# Antibody substitutions against a Microbacterium stress-response A/B barrel protein

The binder covers a surface where a largely nonpolar loop runs from a glutamate-bearing helix into a strand, with another helix and loop nearby. The target is a stress-response A/B barrel domain-containing protein from Microbacterium, and the binder is an antibody Fv. All structures and binding effects here are computed, not measured.

Target: MAIRHIVLFQLAASDPETRAAHAAEAKERLEALVGVVPGLLELTVSRNAAYEGENHDIVLDALFPDLAALEAYQVHPAHVEAARFVGSVRSGRAAIDLEV

Starting design: VH: EVQLQQSGPELVKPGASVKVSCKASGYTFTDYNMYWVKQSHGKSLEWIGYIDVEYDYPSYNQKFKGKATLTVDKSSSTAFMHLNSLTSEDSAVYYCARADFALGSAMDYWGQGTSVTVSS VL: DIVLTQSPASLAVSLGQRATISCKASQSIEVAGISLLNWYQQKPGQPPKLLIYAASKLASAIPARFSGSGSGTDFTLNIHPVQEEDAATYYCQQLYKGRTTFGGGTKLEIK

Modelled complex:
């Protein structure tokens, strides 16, 4: 069963320009994993459009052919590097994995 | 030995469709992605799309969405590219090429090419 | 899309000399320390042939006179010593974010 991996992030920076720069960097680093990580079929990062301060700031939306591919992605060295950057700029994280 | 054998040349009228085949041998077909590349006469190479063969999942260059459809038949180790609504701008040589994530998705083996000519 | 600009568009090099071909990307194509930049050779009437992958790694069965270098946005293919059979068109290719583009090509002629 294919898995859609959804992760919401809150960004730590209080300054809007810095927060936007961190969101853009997270988008570049995470989306760059496509073509590098086997089994990563799609990955997009998008900005929150409404209710700032209440909603999370960005969303990662990725598609995997099965749970094994998602698990391999989590430990892939390229993902680990991107995740270190995101971890350095985020203040919160929530995730859900959906069968599709 | 790794081989990608493409179907023969096509001469077609505007508005027609063609289906180009790419039969793989000498390796495990599902271990590699298959790319399709267009080369117009005297011009550079242009990526059309690729298909993840194991999962039968295509990804397209935006320019070719709606023009090209990529499919595979795992039982015959054959990849297909369907081009619709052909115009003279579609006249080109079309290549299939396999790629491995271990090589940064470099295309290490190519088919011989299929010439498609659209004449009015 | 990431634009790859090759230079020169053509060059003529004497047998035994060095050919140097440049490829410049419109933005960085590096992921996890690896530049996603490949080089291909194409002779008339033939499909392209992979020479270099990951900017600097030599593909299987390719002679050591071919070498690649560079990182970030600036990449170079070197052929030394140039031999008669190296007359061809050379293309760079990038695969950043799963989207690939090719350079415009560089035609190498032997004087």
């Amino acid at each position: 069963m294919a898995i859609r991996h959804i992760v919401l992030f809150q960004l730590a920076a209080s300054d809007p320009e810095t927060r936007a720069a961190h969101a853009a960097e997270a988008k570049e680093r995470l989306e760059a994993l496509v073509g590098v990580v086997p089994g990563l079929l799609e990955l997009t990062v998008s900005r929150n459009a409404a209710y700032e301060g209440e909603n999370h700031d960005i969303v990662l939306d990725a598609l995997f052919p099965d749970l094994a591919a998602l698990e391999a992605y989590q430990v892939h060295p390229a993902h680990v590097e991107a995740a270190r950057f995101v971890g350095s700029v985020r203040s919160g994280r929530a995730a859900i994995d959906l069968e599709v | 030995e790794v081989q990608l054998q493409q179907s023969g040349p096509e001469l077609v009228k505007p508005g027609a469709s063609v289906k180009v085949s790419c039969k793989a041998s000498g390796y495990t077909f599902t271990d590699y992605n298959m790319y399709w590349v267009k080369q117009s006469h005297g011009k550079s190479l242009e990526w059309i799309g690729y298909i993840d063969v194991e999962y039968d999942y295509p990804s397209y260059n935006q320019k070719f969405k709606g023009k090209a459809t990529l499919t595979v038949d795992k039982s015959s180790s054959t990849a297909f590219m369907h081009l619709n609504s052909l115009t003279s701008e579609d006249s080109a040589v079309y290549y299939c090429a396999r790629a491995d994530f271990a090589l940064g998705s470099a295309m290490d083996y190519w088919g011989q090419g299929t010439s498609v000519t659209v004449s009015s | 899309d990431i634009v790859l600009t090759q230079s020169p568009a053509s060059l003529a090099v004497s047998l035994g000399q060095r050919a140097t071909i440049s490829c410049k990307a419109s933005q960085s194509i590096e992921v996890a320390g690896i530049s996603l930049l490949n080089w291909y050779q194409q002779k008339p009437g033939q499909p392209p042939k992979l020479l270099i992958y990951a900017a600097s790694k030599l593909a299987s069965a390719i002679p050591a006179r071919f070498s690649g270098s560079g990182s970030g946005t600036d990449f170079t293919l070197n052929i030394h010593p140039v031999q008669e059979e190296d007359a061809a068109t050379y293309y760079c290719q990038q695969l950043y974010k799963g989207r690939t583009t090719f350079g415009g090509g560089t035609k190498l002629e032997i004087k």

Numbering runs sequentially along each chain. Binder residues are marked heavy-chain or light-chain. Each candidate is compared with the working design, the best so far.

## Heavy-chain Asp52Asn and Tyr57Lys

Q: Could you tell me whether heavy-chain Asp52Asn with Tyr57Lys improves affinity?

A: No, predicted affinity drops. In CDR-H2, the aspartate grazed target Leu41, while the tyrosine lay against target Leu41, Glu42 and Leu63 and hydrogen-bonded to Glu42. The candidate cannot be placed reliably, and this pair alone cannot show which substitution is responsible.

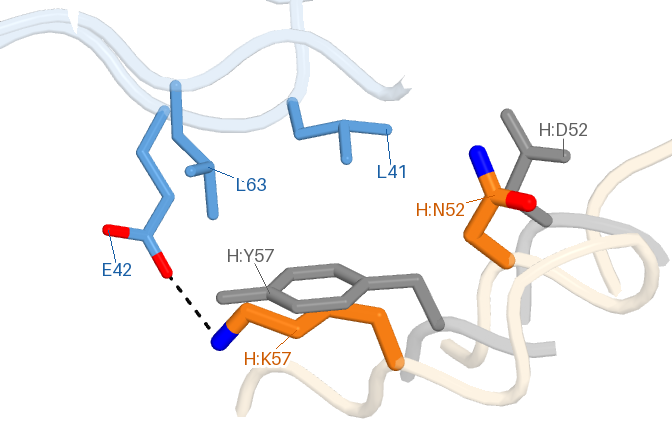
Heavy-chain Tyr57Lys and Asp52Asn by target Leu41, Glu42 and Leu63, with old side chains gray, new ones orange and target residues blue. These views use one predicted model apiece and draw its polar contacts as dashes; some don't hold up in repeat predictions, and the text doesn't count them.

## Heavy-chain Ala102Glu

Q: Is the interaction likely to be reinforced by heavy-chain Ala102Glu?

A: No, it is likely left as is. Neither side chain makes lasting target contact from this CDR-H3 position, so the added charge apparently finds no partner. Alanine stays.

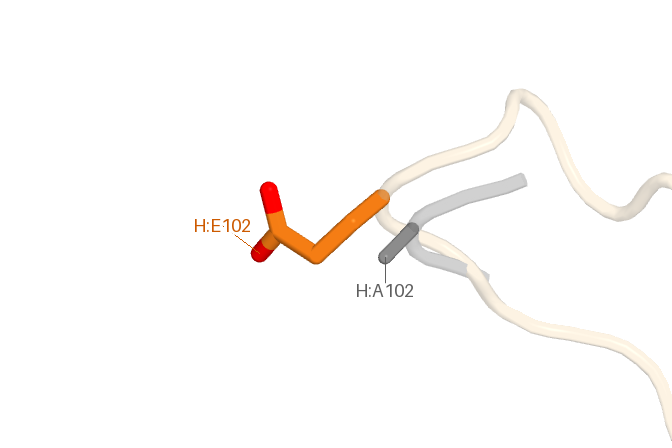
Heavy-chain Ala102Glu, with no target residue close enough to draw.

## Heavy-chain Asp52Tyr and light-chain Val31Phe

Q: How do heavy-chain Asp52Tyr and light-chain Val31Phe affect affinity?

A: They have no discernible predicted effect. The tyrosine hydrogen-bonds to the target Leu40 backbone and rests on Leu41. In CDR-L1, phenylalanine extends valine's contact with target Ala32 to Leu33, Val36 and Ala78. The added contacts bring no net gain, and neither substitution is kept.

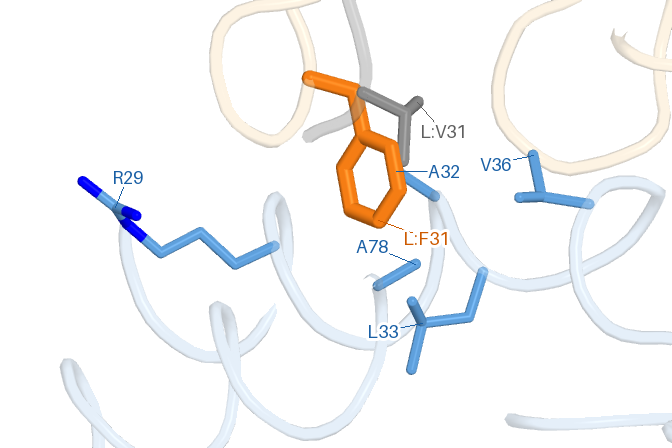
Light-chain Val31Phe by target Arg29, Ala32, Leu33, Val36 and Ala78.

## Heavy-chain Tyr55Leu and light-chain Val31Ala

Q: Are heavy-chain Tyr55Leu and light-chain Val31Ala expected to increase affinity?

A: No; a decrease is expected. The CDR-H2 tyrosine covered target Pro65, and the valine touched target Ala32. Smaller side chains may leave both underfilled, though the candidate's pose is too uncertain to tell.

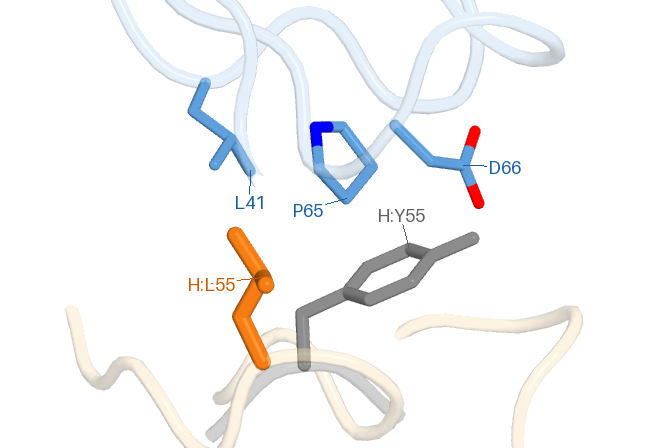
Heavy-chain Tyr55Leu by target Leu41, Pro65 and Asp66.

## Heavy-chain Tyr57Lys

Q: What change in predicted affinity results from heavy-chain Tyr57Lys alone?

A: It falls, and no dependable pose emerges. Lysine could in principle pair with target Glu42, but its flexible chain probably cannot replace a ring that covers target Leu41 and Leu63 while also providing a hydrogen bond.

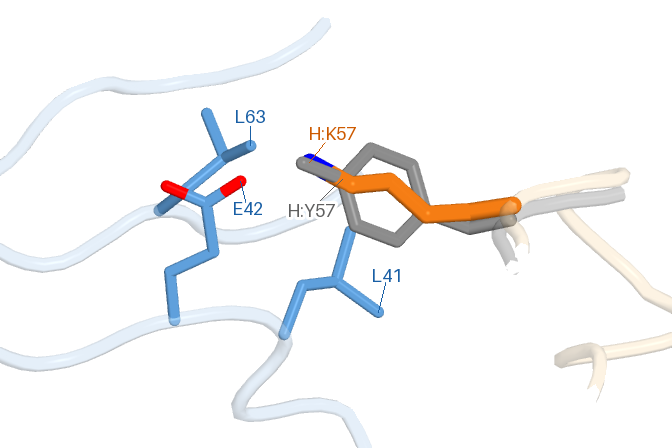
Heavy-chain Tyr57Lys, laid onto the earlier pose, by target Leu41, Glu42 and Leu63.

## Heavy-chain Asp52Tyr and Gly104Leu

Q: Could you tell me whether heavy-chain Asp52Tyr with Gly104Leu improves affinity?

A: Yes, predicted affinity improves, and both enter the working design. Where aspartate only grazed target Leu41, tyrosine again packs against it and bonds to the Leu40 backbone. CDR-H3 position 104 has no stable contact before or after. Tyrosine's earlier pairing was neutral, so it cannot take sole credit.

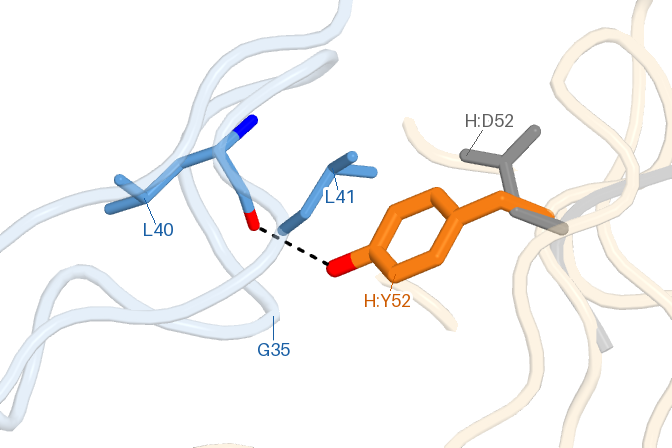
Heavy-chain Asp52Tyr by target Gly35, Leu40 and Leu41.

## Heavy-chain Tyr52Thr and light-chain Gly98Arg

Q: Is the interaction likely to be reinforced by heavy-chain Tyr52Thr and light-chain Gly98Arg?

A: No, it is likely undermined severely, with no reliable pose. Threonine may be too short to reach target Leu40 and Leu41. The CDR-L3 glycine made a backbone-to-backbone hydrogen bond with target Val34, a close approach that arginine could obstruct.

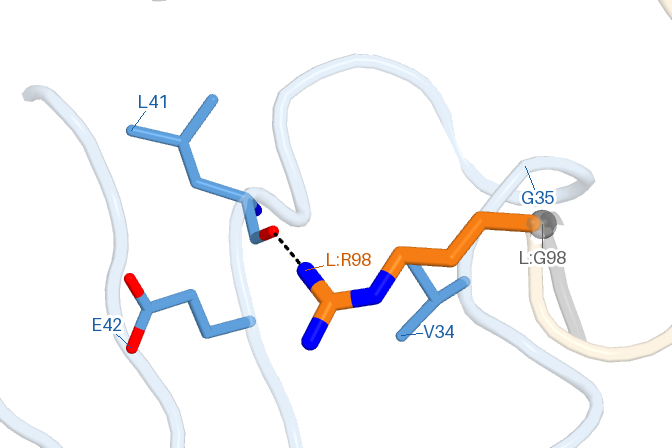
Light-chain Gly98Arg by target Val34, Gly35, Leu41 and Glu42.

## Light-chain Ile29Phe and Ala32Ser

Q: How do light-chain Ile29Phe and Ala32Ser affect affinity?

A: Predicted affinity increases, and both CDR-L1 substitutions are kept. Position 29 makes no lasting contact either way. Serine's hydroxyl bonds to target Arg29, whereas alanine had no steady partner in the working design.

Elsewhere, heavy-chain Tyr55 gains target Gly39 and light-chain Val31 gains target Arg29, while heavy-chain Phe101 leaves target Gly35 and light-chain Tyr96 leaves target Ala32. The benefit may involve this wider resettling.

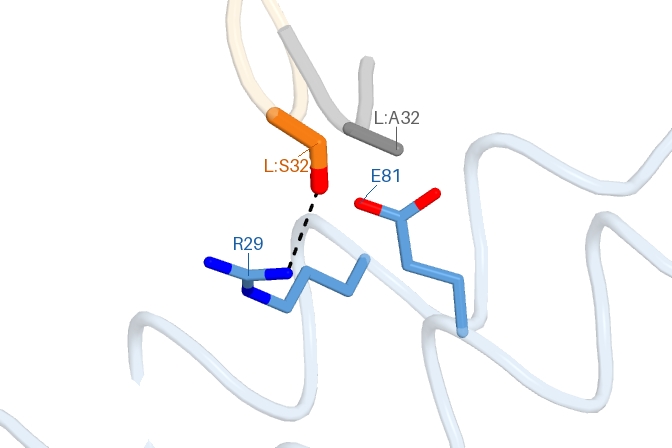
Light-chain Ala32Ser by target Arg29 and Glu81, with the old binder laid onto the new pose.

## Heavy-chain Pro58Ala

Q: Is heavy-chain Pro58Ala expected to increase affinity?

A: No; no change is expected, and proline stays. Neither CDR-H2 residue engages the target. Light-chain Val31 and Ser32 lose target Arg29, while light-chain Val31 gains target Val36 and light-chain Tyr96 regains target Ala32. These arrangements seem roughly equivalent.

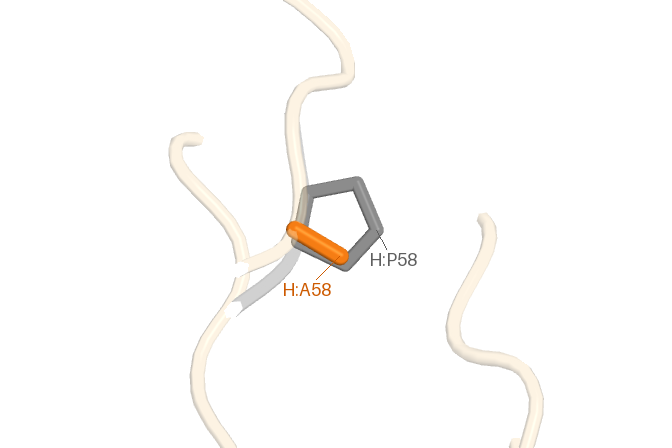
Heavy-chain Pro58Ala, with no target residue close enough to draw.

## Light-chain Val31Asn and Ser32Tyr

Q: What change in predicted affinity results from light-chain Val31Asn and Ser32Tyr?

A: It falls. Asparagine keeps valine's contact with target Ala32 but loses Arg29. Tyrosine lies against target Arg29 and Glu81 without serine's hydrogen bond. A polar amide beside alanine, or a bulky ring replacing a small hydroxyl, could be the cost.

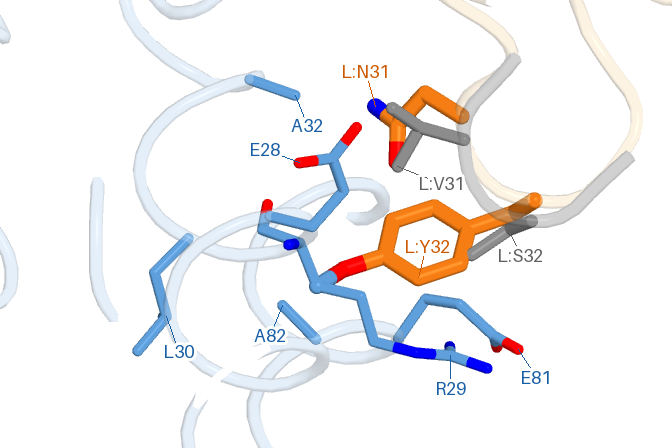
Light-chain Ser32Tyr and Val31Asn by target residues including Arg29, Ala32 and Glu81.

## Light-chain Tyr96Ile and Arg99Lys

Q: Could you tell me whether light-chain Tyr96Ile with Arg99Lys improves affinity?

A: No, predicted affinity drops sharply. The CDR-L3 tyrosine lay against target Glu28 and hydrogen-bonded to it; isoleucine does neither. Light-chain Lys97 also loses its packing and salt bridge with that glutamate. Position 99 has no steady contact either way, so releasing target Glu28 is a plausible but unisolated cause.

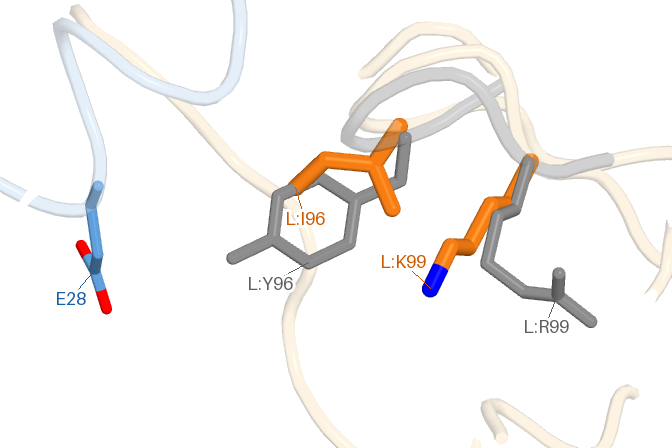
Light-chain Tyr96Ile and Arg99Lys with target Glu28.

## Heavy-chain Ser105Gly

Q: Is the interaction likely to be reinforced by heavy-chain Ser105Gly?

A: No, it is likely undermined. The CDR-H3 serine hydrogen-bonded to the backbone of target Gly35, which glycine merely brushes. Losing the hydroxyl probably removes an anchor on the target loop.

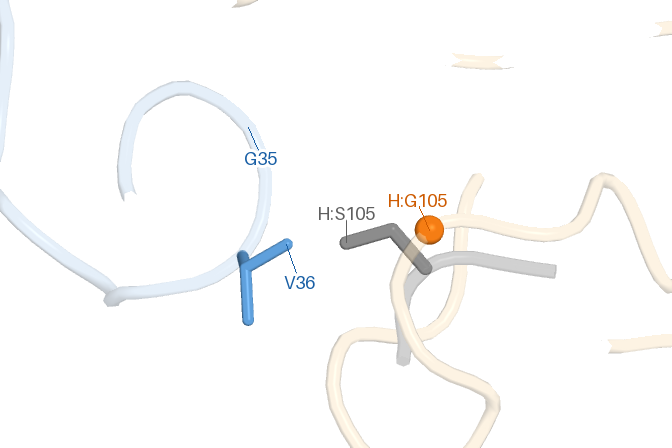
Heavy-chain Ser105Gly by target Gly35 and Val36.

## Light-chain Leu36Gly and Tyr96Arg

Q: How do light-chain Leu36Gly and Tyr96Arg affect affinity?

A: Predicted affinity decreases greatly. Glycine gives up leucine's faint CDR-L1 contact with target Val36. Arginine forms a salt bridge with target Glu28, but tyrosine's packing there disappears, as does that of light-chain Lys97. Heavy-chain Phe101 and Leu104 gain target Gly35 and Val36, respectively, without rescuing the candidate. Charge pairing may not replace the ring, although glycine could also loosen its loop.

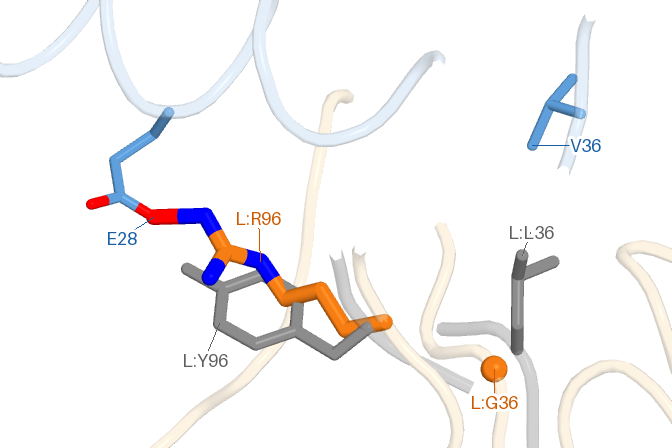
Light-chain Tyr96Arg and Leu36Gly with target Glu28 and Val36.

## Heavy-chain Ser105Ile

Q: Is heavy-chain Ser105Ile expected to increase affinity?

A: No; a decrease is expected. Isoleucine loses the bond to target Gly35 and finds no replacement. The light-chain contacts shift as they did with the neutral heavy-chain Pro58Ala. Since both smaller and larger residues fare worse here, the hydroxyl probably matters.

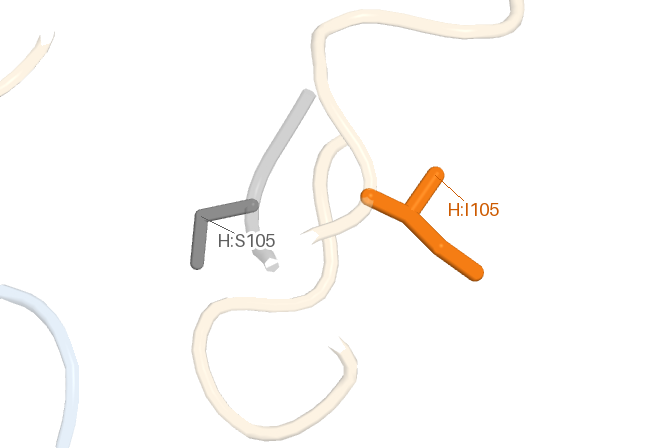
Heavy-chain Ser105Ile, with the old binder laid onto the new pose and no target residue close enough to draw.

## Heavy-chain Tyr55Arg and light-chain Leu95Phe

Q: What change in predicted affinity results from heavy-chain Tyr55Arg and light-chain Leu95Phe?

A: It falls steeply, leaving no trustworthy pose. Tyrosine covered target Gly39 and Pro65, surfaces that suit a flat ring. The CDR-L3 leucine just reached target Gly35 and Val36, where phenylalanine might crowd the loop. Either substitution could be responsible.

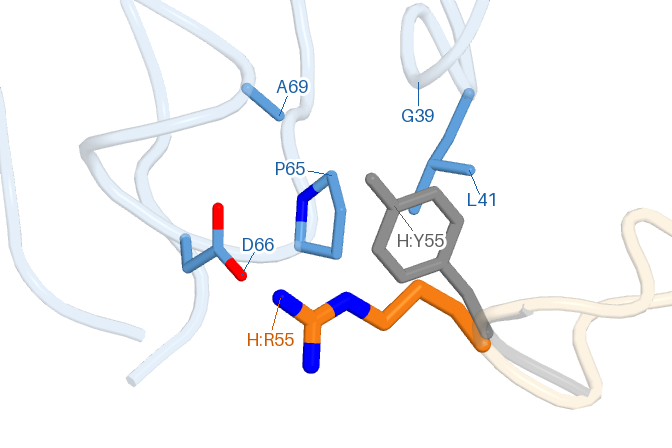
Heavy-chain Tyr55Arg, laid onto the earlier pose, by target residues including Gly39, Pro65 and Asp66.

## Heavy-chain Leu104Gly and light-chain Phe29Ile

Q: Could you tell me whether heavy-chain Leu104Gly with light-chain Phe29Ile improves affinity?

A: No, predicted affinity drops with these two reversions. Leucine by now skimmed target Val36, which glycine does not, and neither residue at light-chain 29 holds the target. Light-chain Lys97 gains target Ala32, while light-chain Val31 loses target Arg29. These small shifts explain little; one or both larger residues may support loop shape.

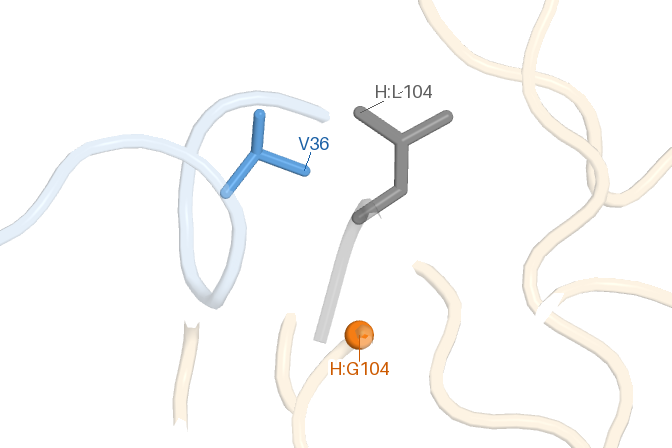
Heavy-chain Leu104Gly by target Val36.

## Light-chain Leu36Pro

Q: Is the interaction likely to be reinforced by light-chain Leu36Pro?

A: Yes, it is likely reinforced, and proline is kept. It loses leucine's slight touch on target Val36, but its neighbors move. Light-chain Ser32 switches its hydrogen bond from target Arg29 to Glu81. Light-chain Leu95 settles on target Gly35 and light-chain Tyr96 on target Ala32, while light-chain Val31 leaves target Arg29 and Ala32. Proline restricts the backbone, so it may help indirectly by shaping CDR-L1.

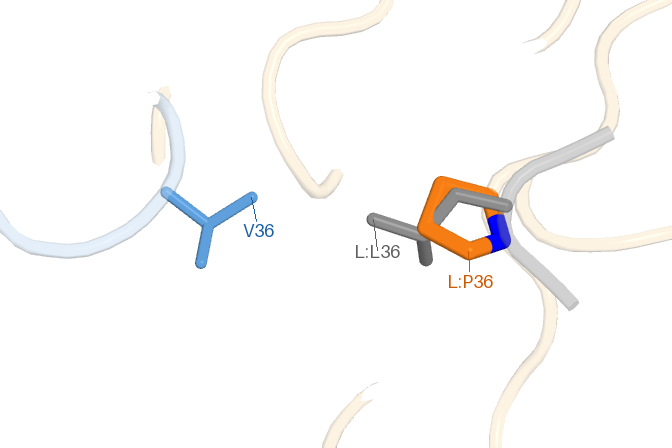
Light-chain Leu36Pro by target Val36.

## The final design

The best design carries heavy-chain Asp52Tyr and Gly104Leu with light-chain Ile29Phe, Ala32Ser and Leu36Pro. Its predicted binding is far better than the starting design's, and its interface is modelled with confidence.

Final design: VH: EVQLQQSGPELVKPGASVKVSCKASGYTFTDYNMYWVKQSHGKSLEWIGYIYVEYDYPSYNQKFKGKATLTVDKSSSTAFMHLNSLTSEDSAVYYCARADFALLSAMDYWGQGTSVTVSS VL: DIVLTQSPASLAVSLGQRATISCKASQSFEVSGISPLNWYQQKPGQPPKLLIYAASKLASAIPARFSGSGSGTDFTLNIHPVQEEDAATYYCQQLYKGRTTFGGGTKLEIK

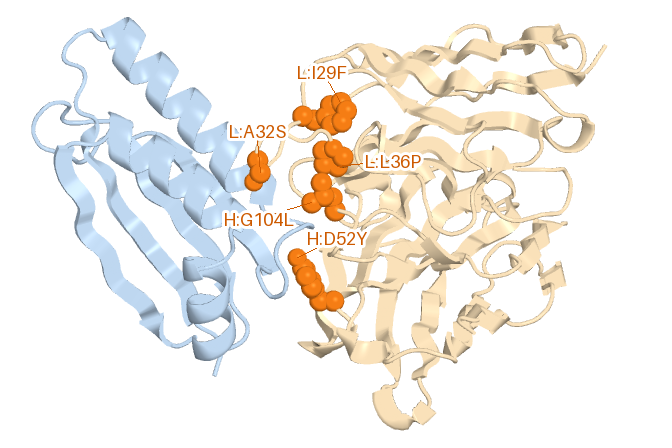
The final complex, with the target pale blue, the binder pale orange and side chains that differ from the start as orange spheres.

## What this target wants from a binder

The predictions favor tyrosines at heavy-chain 52, 55 and 57, covering target Leu41, Leu63, Gly39 and Pro65 and hydrogen-bonding to target Glu42 and the Leu40 backbone. Only position 57 was tested alone.

Along the target loop, they favor heavy-chain Ser105 for its hydroxyl bond to Gly35, and light-chain Gly98 for its close backbone approach to Val34. Heavy-chain Phe101, never varied, covers target Val36, Val37 and Pro38. Light-chain Val31 and Leu95 add nonpolar contact.

On the helices, they favor light-chain Tyr96 bonding to target Glu28, light-chain Lys97 pairing with target Glu28 and Glu31, and a small polar light-chain Ser32 near target Glu81. Light-chain Pro36 appears to help indirectly, as may heavy-chain Leu104 or light-chain Phe29.

The predictions argue against trading interface tyrosines for charged or smaller side chains, removing the hydroxyl at heavy-chain 105, or assuming that more contacts mean tighter binding.